A nanobody against a thioredoxin domain-containing protein

The starting design is a 115-residue nanobody that sits with its CDR loops against helices of the target, a thioredoxin domain-containing protein from Betaproteobacteria, and its framework against the target's loops. All structures and outcomes here are computed predictions, not laboratory measurements. Residues are numbered sequentially along each chain, not by an antibody scheme.

Target: MSRRQSLLWLAAGAAGLLSGCDRLSPGGQPATPSFKGIDITGADYARGFSLTDFNGQTRTLADFQGRVVMLYFGFVQCPDVCPTALTRAAAVMERLGPRAGDLQVVFVTVDPERDTPELLREYMAAFHPSFLALTGNAEQIAQTAKDFRAFYKKVPTGSSYTMDHTALSYLFDRQGRIRVALRHEQTADDYTADVLALLDAPVP

Starting design: QVQLQESGGGLVQAGGSLRLSCAASGSISSVLLSTWYRQAPGKQREWVATMFRNGKTFYASSVEGRFTLSRDNAKNTVYLQMNSLKPEDTAVYYCNLMELEESYWGQGTQVTVSS

In silico complex, binder last:
């Protein structure tokens, strides 16, 4: 019985190895920080976005040069995972103290039909005044999720629908390069440690 | 250590009204989000309404115009006034109060709307 459970665990581990460079930096650099999250430095996915914020401005990673970006896919009607992720992100801002201005939290809706700009603005402001939300039409959101290999799907609730979606937080370094995928189960301390590691990393 | 208790559910005929209460064992003045969810048997949990700290409220399209959130900070209680109830509103209703580092859930209150 325990050996079959071990085989299932190993299969999950193999999938983790395929996503990648989670234990080692690409290029084998020994001075690269050891992250608490999954190290995806050099990944050929999750490399950027071009979406519209709740003020109607098109945003890309170029807008955030010099700051670490923490990106999360979610939706306002999410019953637990999204508000938990955003309260954790707010806790990270608090732990960063004077360095909080060097982190940009970005929330990408997977439910653009119901997450209006006004709703997104109020939702982000509830967690922290600096938090930004991005939206787009259904095609733009689908393409962005595909580029991140992020999953989302409508699930009927009887009178309406909810969304299943990937619950990772993605960290981009100050140069807009994808570096870390943080899991939902990780703590605000883990998140803060990885953000600080990226803030403290030497600039080539 | 905030504990939440939902109450006010029950059986009601279509077109009727109920007021749900979510009573907290402590102050709710620091709550970021006050949210009601509902879950019908065999279905996923569905968002109903959220009140933000600044008092703004948002509602699912299926309940907008019929349901009203309010709160009484002196009583540490959030209310959901449900008018013009429909059989489709039948569910267990859950209250969630979210603070920066803590989230509190009640155990739910049953609402049954007969046709």

In CDR2, the binder's F52, N54, K56 and F58 gather around target E122, with F52 also meeting target Y123 and A126. Binder L33 in CDR1 rests against target F127, and M98 in CDR3 against target P83 and T87. The framework reaches target Q77 to P79 and the stretch from V155 to T162. Each mutant is made from the current lead, initially this design, and replaces it only by ranking better.

F52Y ranks worse than the starting design. Tyrosine keeps the ring's contacts with target E122, Y123 and A126, but its hydroxyl finds no hydrogen bond there and may be costly to bury. Framework Y37 also loses its hydrogen bond to the backbone of target C78.

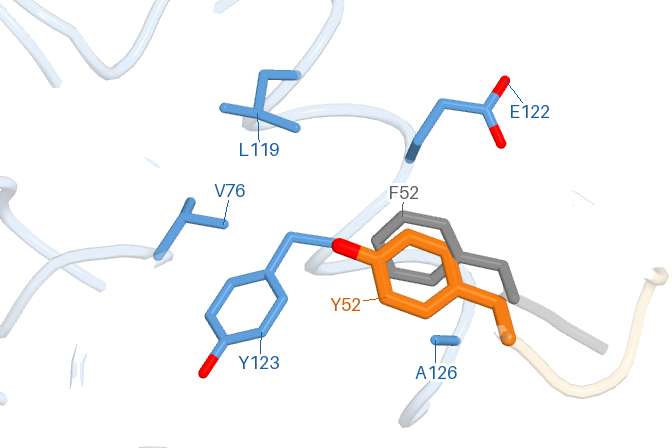
F52Y, with the old side chain in gray, the new one in orange, and target V76, L119, E122, Y123 and A126 in blue. These views use one predicted model apiece and draw its polar contacts as dashes; only those that persist from model to model count as bonds in the text.

F52L with E101I comes out behind in the prediction. Leucine reaches the same target residues as the ring, with less surface to offer, while E101I in CDR3 gives up a salt bridge to target R95. Either mutation could be responsible.

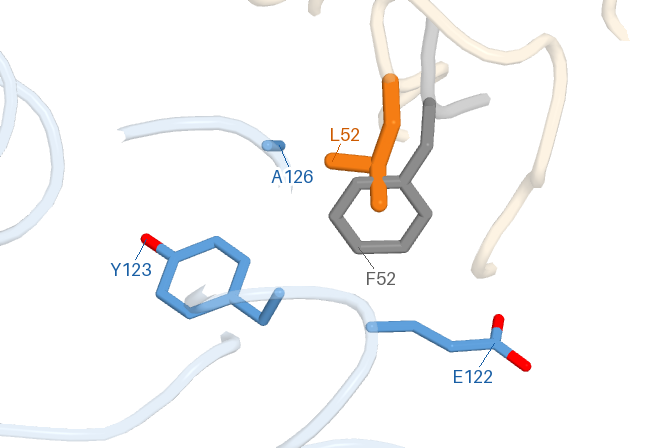
F52L beside target E122, Y123 and A126.

L33P with F52L ranks far worse. No reliable bound structure emerges, so contacts cannot explain the result. Proline may distort CDR1 where leucine meets target F127, though its effect is not isolated.

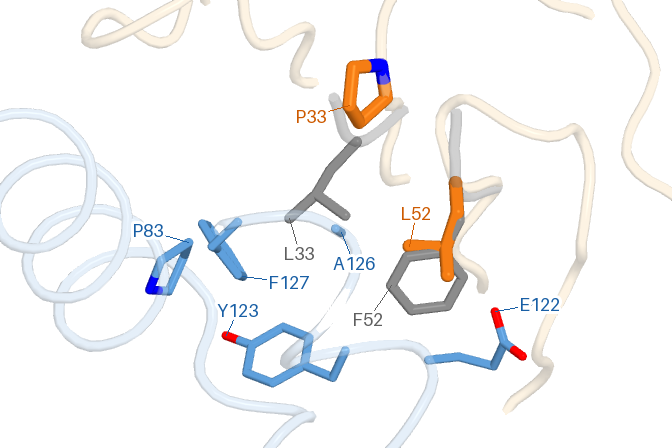
L33P and F52L laid onto the earlier pose, near target P83, Y123 and F127.

F52W is predicted to diminish binding. The larger ring keeps its old partners and adds target V76 and L119, yet framework Y37 and R38 lose their hydrogen bonds to target C78 and S159. Making room for tryptophan may disturb the fit elsewhere.

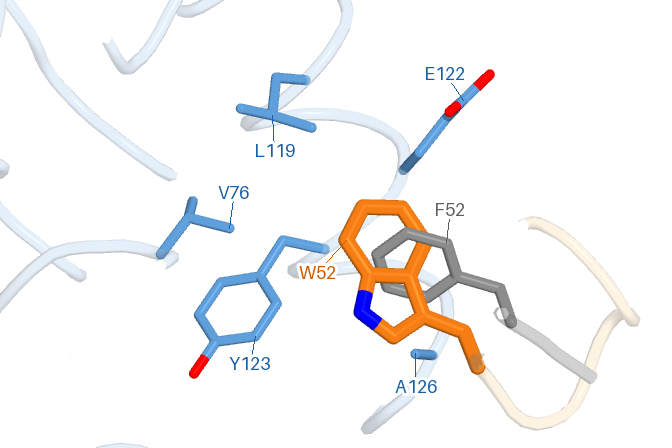
F52W among target V76, L119, E122, Y123 and A126.

M98L is predicted to stabilize the complex and becomes the current lead. Leucine retains methionine's contacts with target P83 and T87 and also reaches F127. Its branched, less flexible side chain probably fits this largely nonpolar patch more closely.

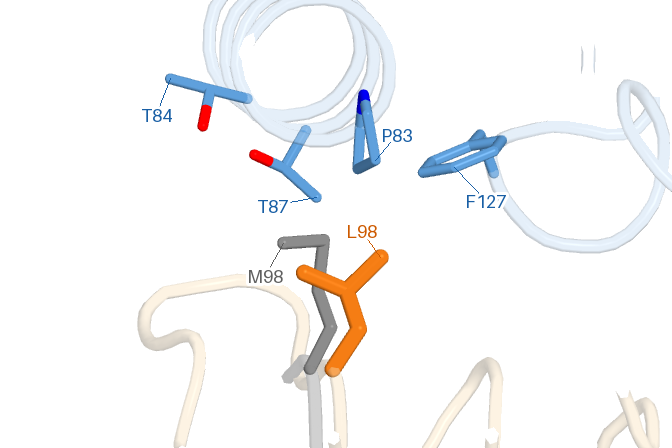
M98L against target P83, T84, T87 and F127.

N54I with F58H comes out far behind in the prediction. Isoleucine cannot replace asparagine's hydrogen bond to target E122. Histidine makes its own bond to E122 and still touches target L119, but loses phenylalanine's packing against E118 and E122. The new polar contact apparently does not repay these losses.

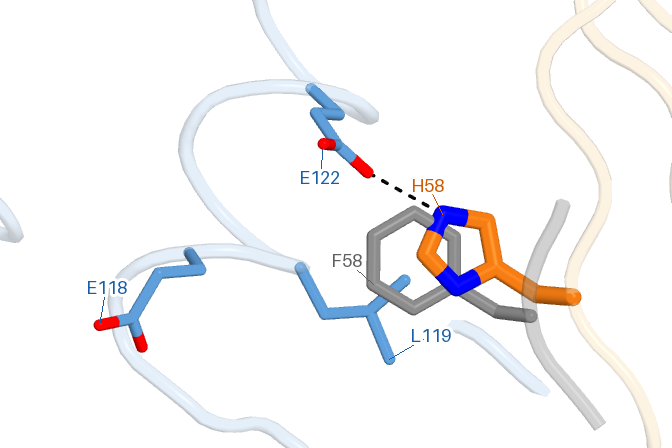
F58H beside target E118, L119 and E122.

L32F with L33M, both in CDR1, ranks much worse. Binder L32 only grazes target T87, A126 and F127, whereas phenylalanine settles against A126. Methionine keeps target Y123 and F127 and also reaches A126. These added contacts do not explain the decline, although crowding is possible.

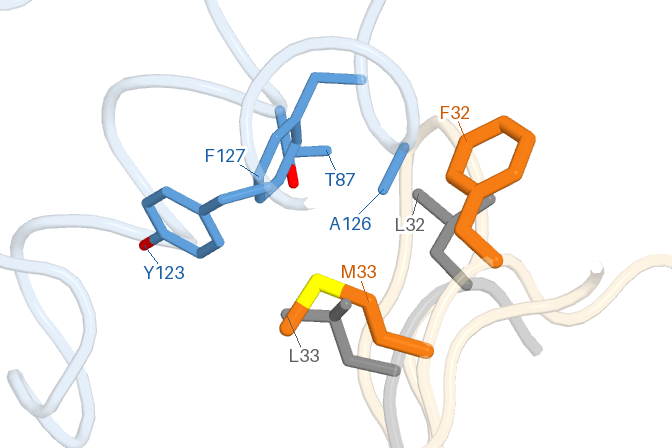
L32F and L33M near target T87, Y123, A126 and F127.

F52H with K56Y is predicted to destabilize the complex severely, and the mutant cannot be placed with confidence. The pair puts a more polar ring where F52 meets target L119 and Y123, and removes the charge that pairs with target E122. Both changes may contribute.

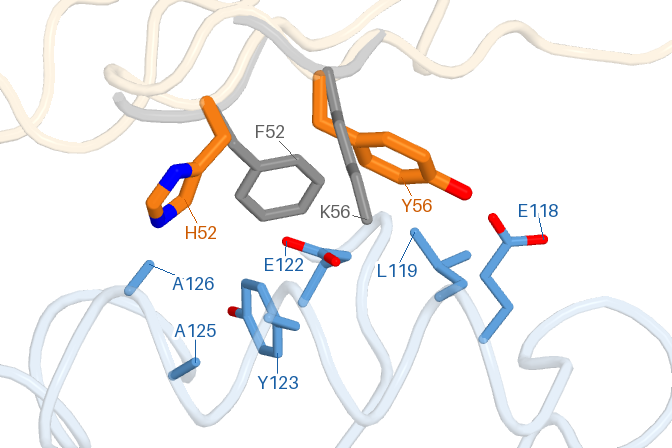
F52H and K56Y laid onto the earlier pose, near target L119, E122 and Y123.

L33I with L98I ranks about level with the current lead and is not kept. Binder I33 adds target A126 to Y123 and F127, while I98 holds target P83 but loses T87 and F127. Gain and loss may cancel, or both sites may tolerate an aliphatic residue of the same size.

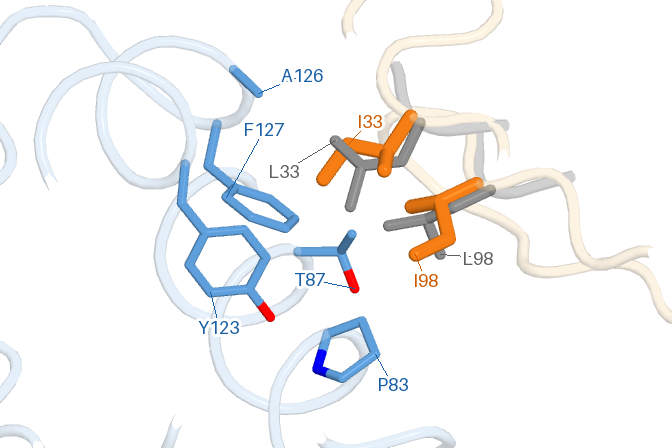
L33I and L98I with target P83, T87, Y123, A126 and F127.

L98S is predicted to diminish binding sharply. Serine only brushes target P83 and T87 and no longer reaches F127. A short polar side chain presumably leaves bare the patch that leucine covers.

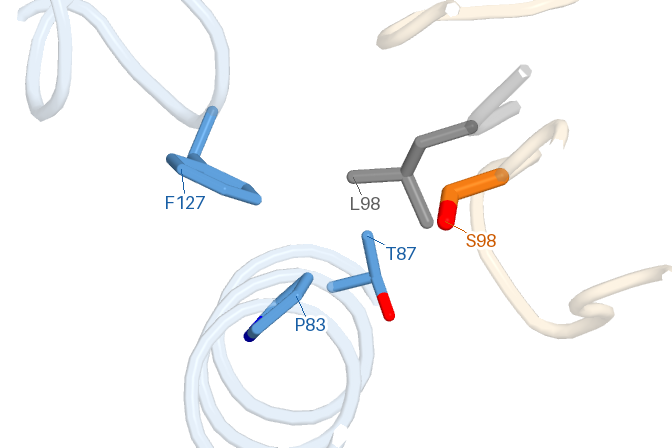
L98S opposite target P83, T87 and F127.

L33M with N54F comes out ahead in the prediction, and both mutations carry forward. Methionine keeps leucine's partners, target Y123 and F127, while F54 trades the hydrogen bond to target E122 for a glancing contact with A125. Nearby, binder L32 now rests on target F127, and R53 takes over from F52 against target A126, hydrogen bonding to its backbone. The benefit may lie in this resettling, and neither mutation can claim it alone.

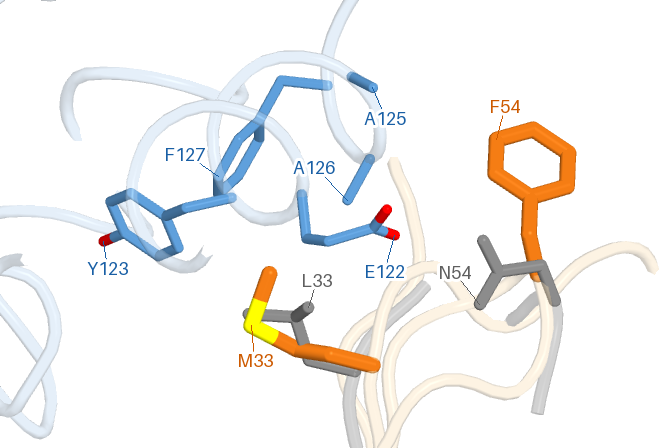
L33M and N54F near target E122, Y123, A125, A126 and F127.

T57I with L98F ranks far worse. Position 57 in CDR2 makes no lasting target contact before or after. F98 keeps target P83 and T87 but loses F127, and binder L100 leaves T87, suggesting that the ring fits poorly in leucine's place.

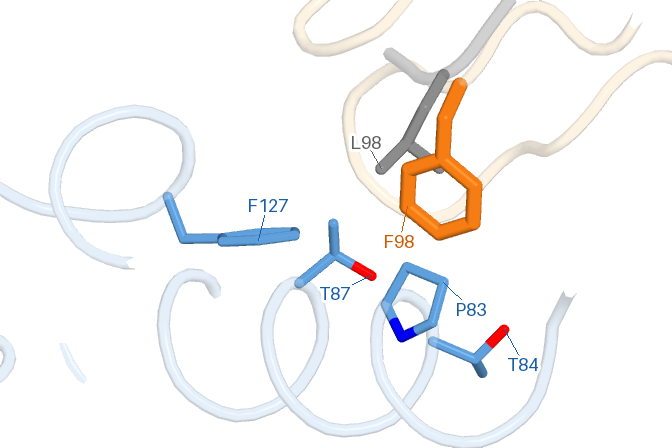
L98F against target P83, T84, T87 and F127.

T57I with E102G is predicted to boost binding, and this mutant becomes the current lead. Neither position steadily touches the target in either form, although binder F54 now settles against target A125. The contacts explain little, and the effect may come from loop shape or the charge removed from CDR3. Since T57I is tolerated here, L98F is the likelier cause of the preceding decline.

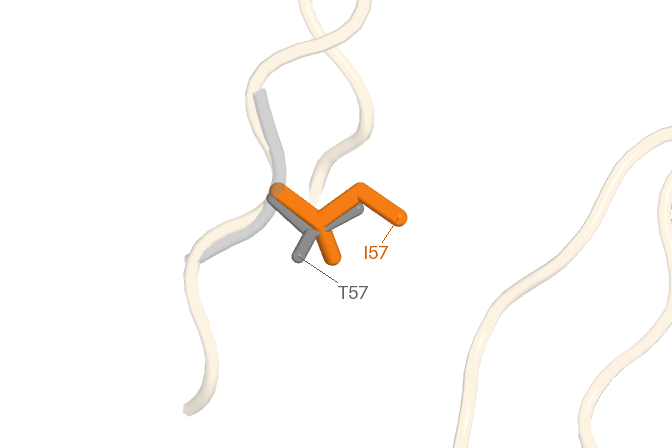
T57I, with no target residue close enough to be drawn.

M33F with R53Y falls far behind in the prediction and yields no dependable bound structure. A rigid ring may not fit where methionine meets target Y123 and F127, and tyrosine may not reproduce arginine's hydrogen bond to the backbone of target A126.

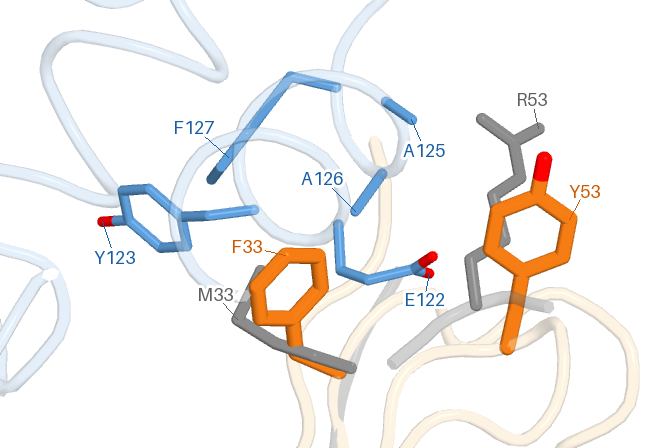
M33F and R53Y laid onto the earlier pose, near target Y123, A126 and F127.

L98G is predicted to destabilize the complex greatly. Without a side chain, the position loses target P83, T87 and F127 altogether. As with serine, the result suggests that this patch needs filling, and glycine may also loosen CDR3.

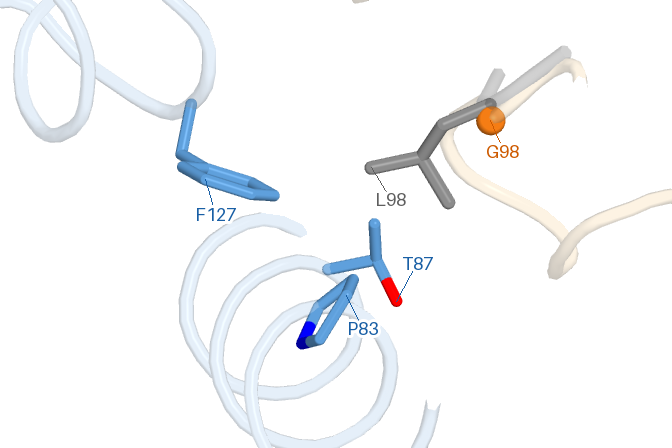
L98G opposite target P83, T87 and F127.

F52D with L98R ranks much worse, and the binder shifts on the target. Aspartate abandons target L119, E122 and Y123 for A126, perhaps repelled by E122. Arginine forms a salt bridge with target D80 and a hydrogen bond with T84, but loses F127. These bonds seem unable to offset placing charges at sites suited to nonpolar residues.

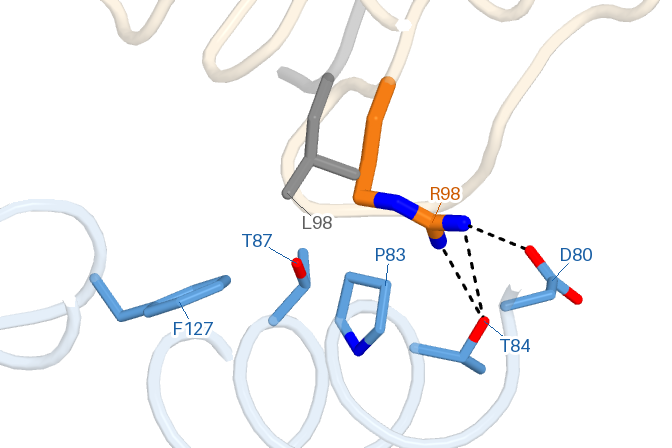
L98R among target D80, P83, T84, T87 and F127.

M33L with I57T, which restores two starting residues, comes out behind in the prediction. Leucine meets target Y123 and F127 just as methionine does, and position 57 stays clear of the target, but binder F54 loses its hold on target A125. This hints that M33, I57 or both help to seat CDR2.

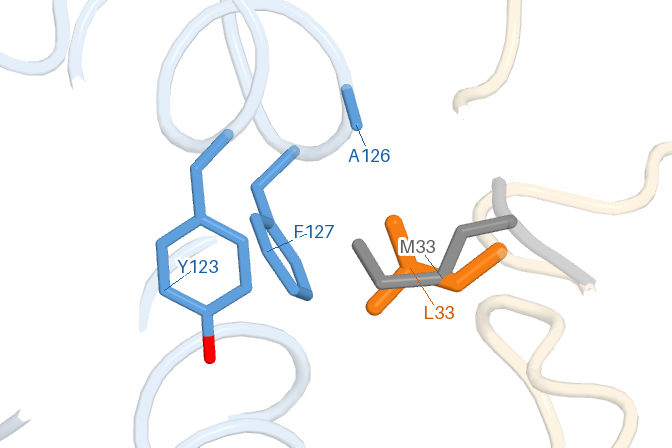
M33L beside target Y123, A126 and F127.

F58L is predicted to diminish binding greatly. Leucine keeps target L119 but loses E118 and E122, and new framework hydrogen bonds to target T157 and S159 do not compensate. The broad ring is probably needed to span the leucine and the carbon stems of the neighboring glutamates.

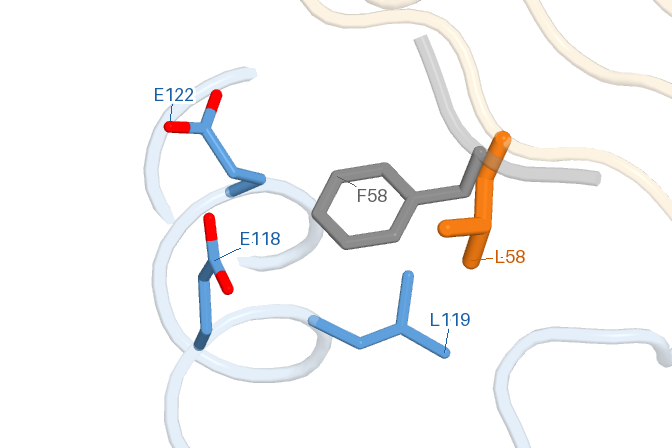
F58L beside target E118, L119 and E122.

The best design overall carries L33M, N54F, T57I, M98L and E102G. It ranks far better than the start, and its interface is predicted with confidence.

Final design: QVQLQESGGGLVQAGGSLRLSCAASGSISSVLMSTWYRQAPGKQREWVATMFRFGKIFYASSVEGRFTLSRDNAKNTVYLQMNSLKPEDTAVYYCNLLELEGSYWGQGTQVTVSS

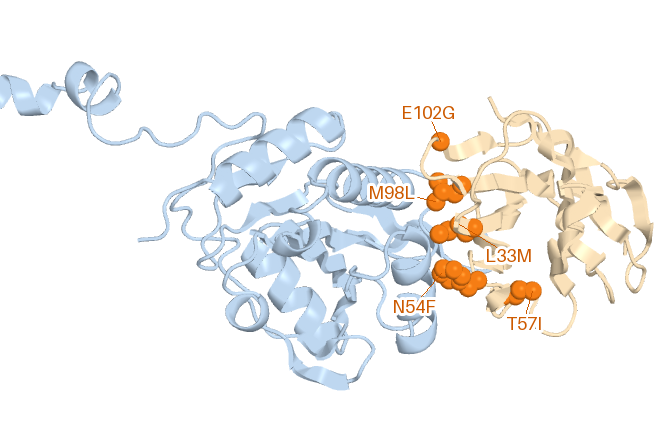
The final complex, with the target in pale blue, the binder in pale orange and the side chains that differ from the start as orange spheres.

Against this target, the predictions favor closely sized nonpolar side chains facing the helices. Binder position 98 does best with leucine against target P83, T87 and F127. Phenylalanine is preferred at 52, against target L119, E122 and Y123, and at 58, against target E118, L119 and E122. Position 33 suits a nonaromatic hydrophobic chain beside target Y123 and F127. Binder M33 with F54, and I57 with G102, are favored as pairs, their separate contributions unresolved.

Around this core, the favored model keeps polar links from binder R53 to the backbone of target A126, from K56 to target E118, from Y37 to the backbone of target C78, and from R38 and E46 to target S159. The predictions argue against serine or glycine at 98, a larger or hydroxylated ring at 52, and leucine at 58. On the weaker evidence of paired mutations, they also disfavor charge at 52 or 98, histidine at 52 or 58, an aromatic ring at 33 or 98, and proline at 33.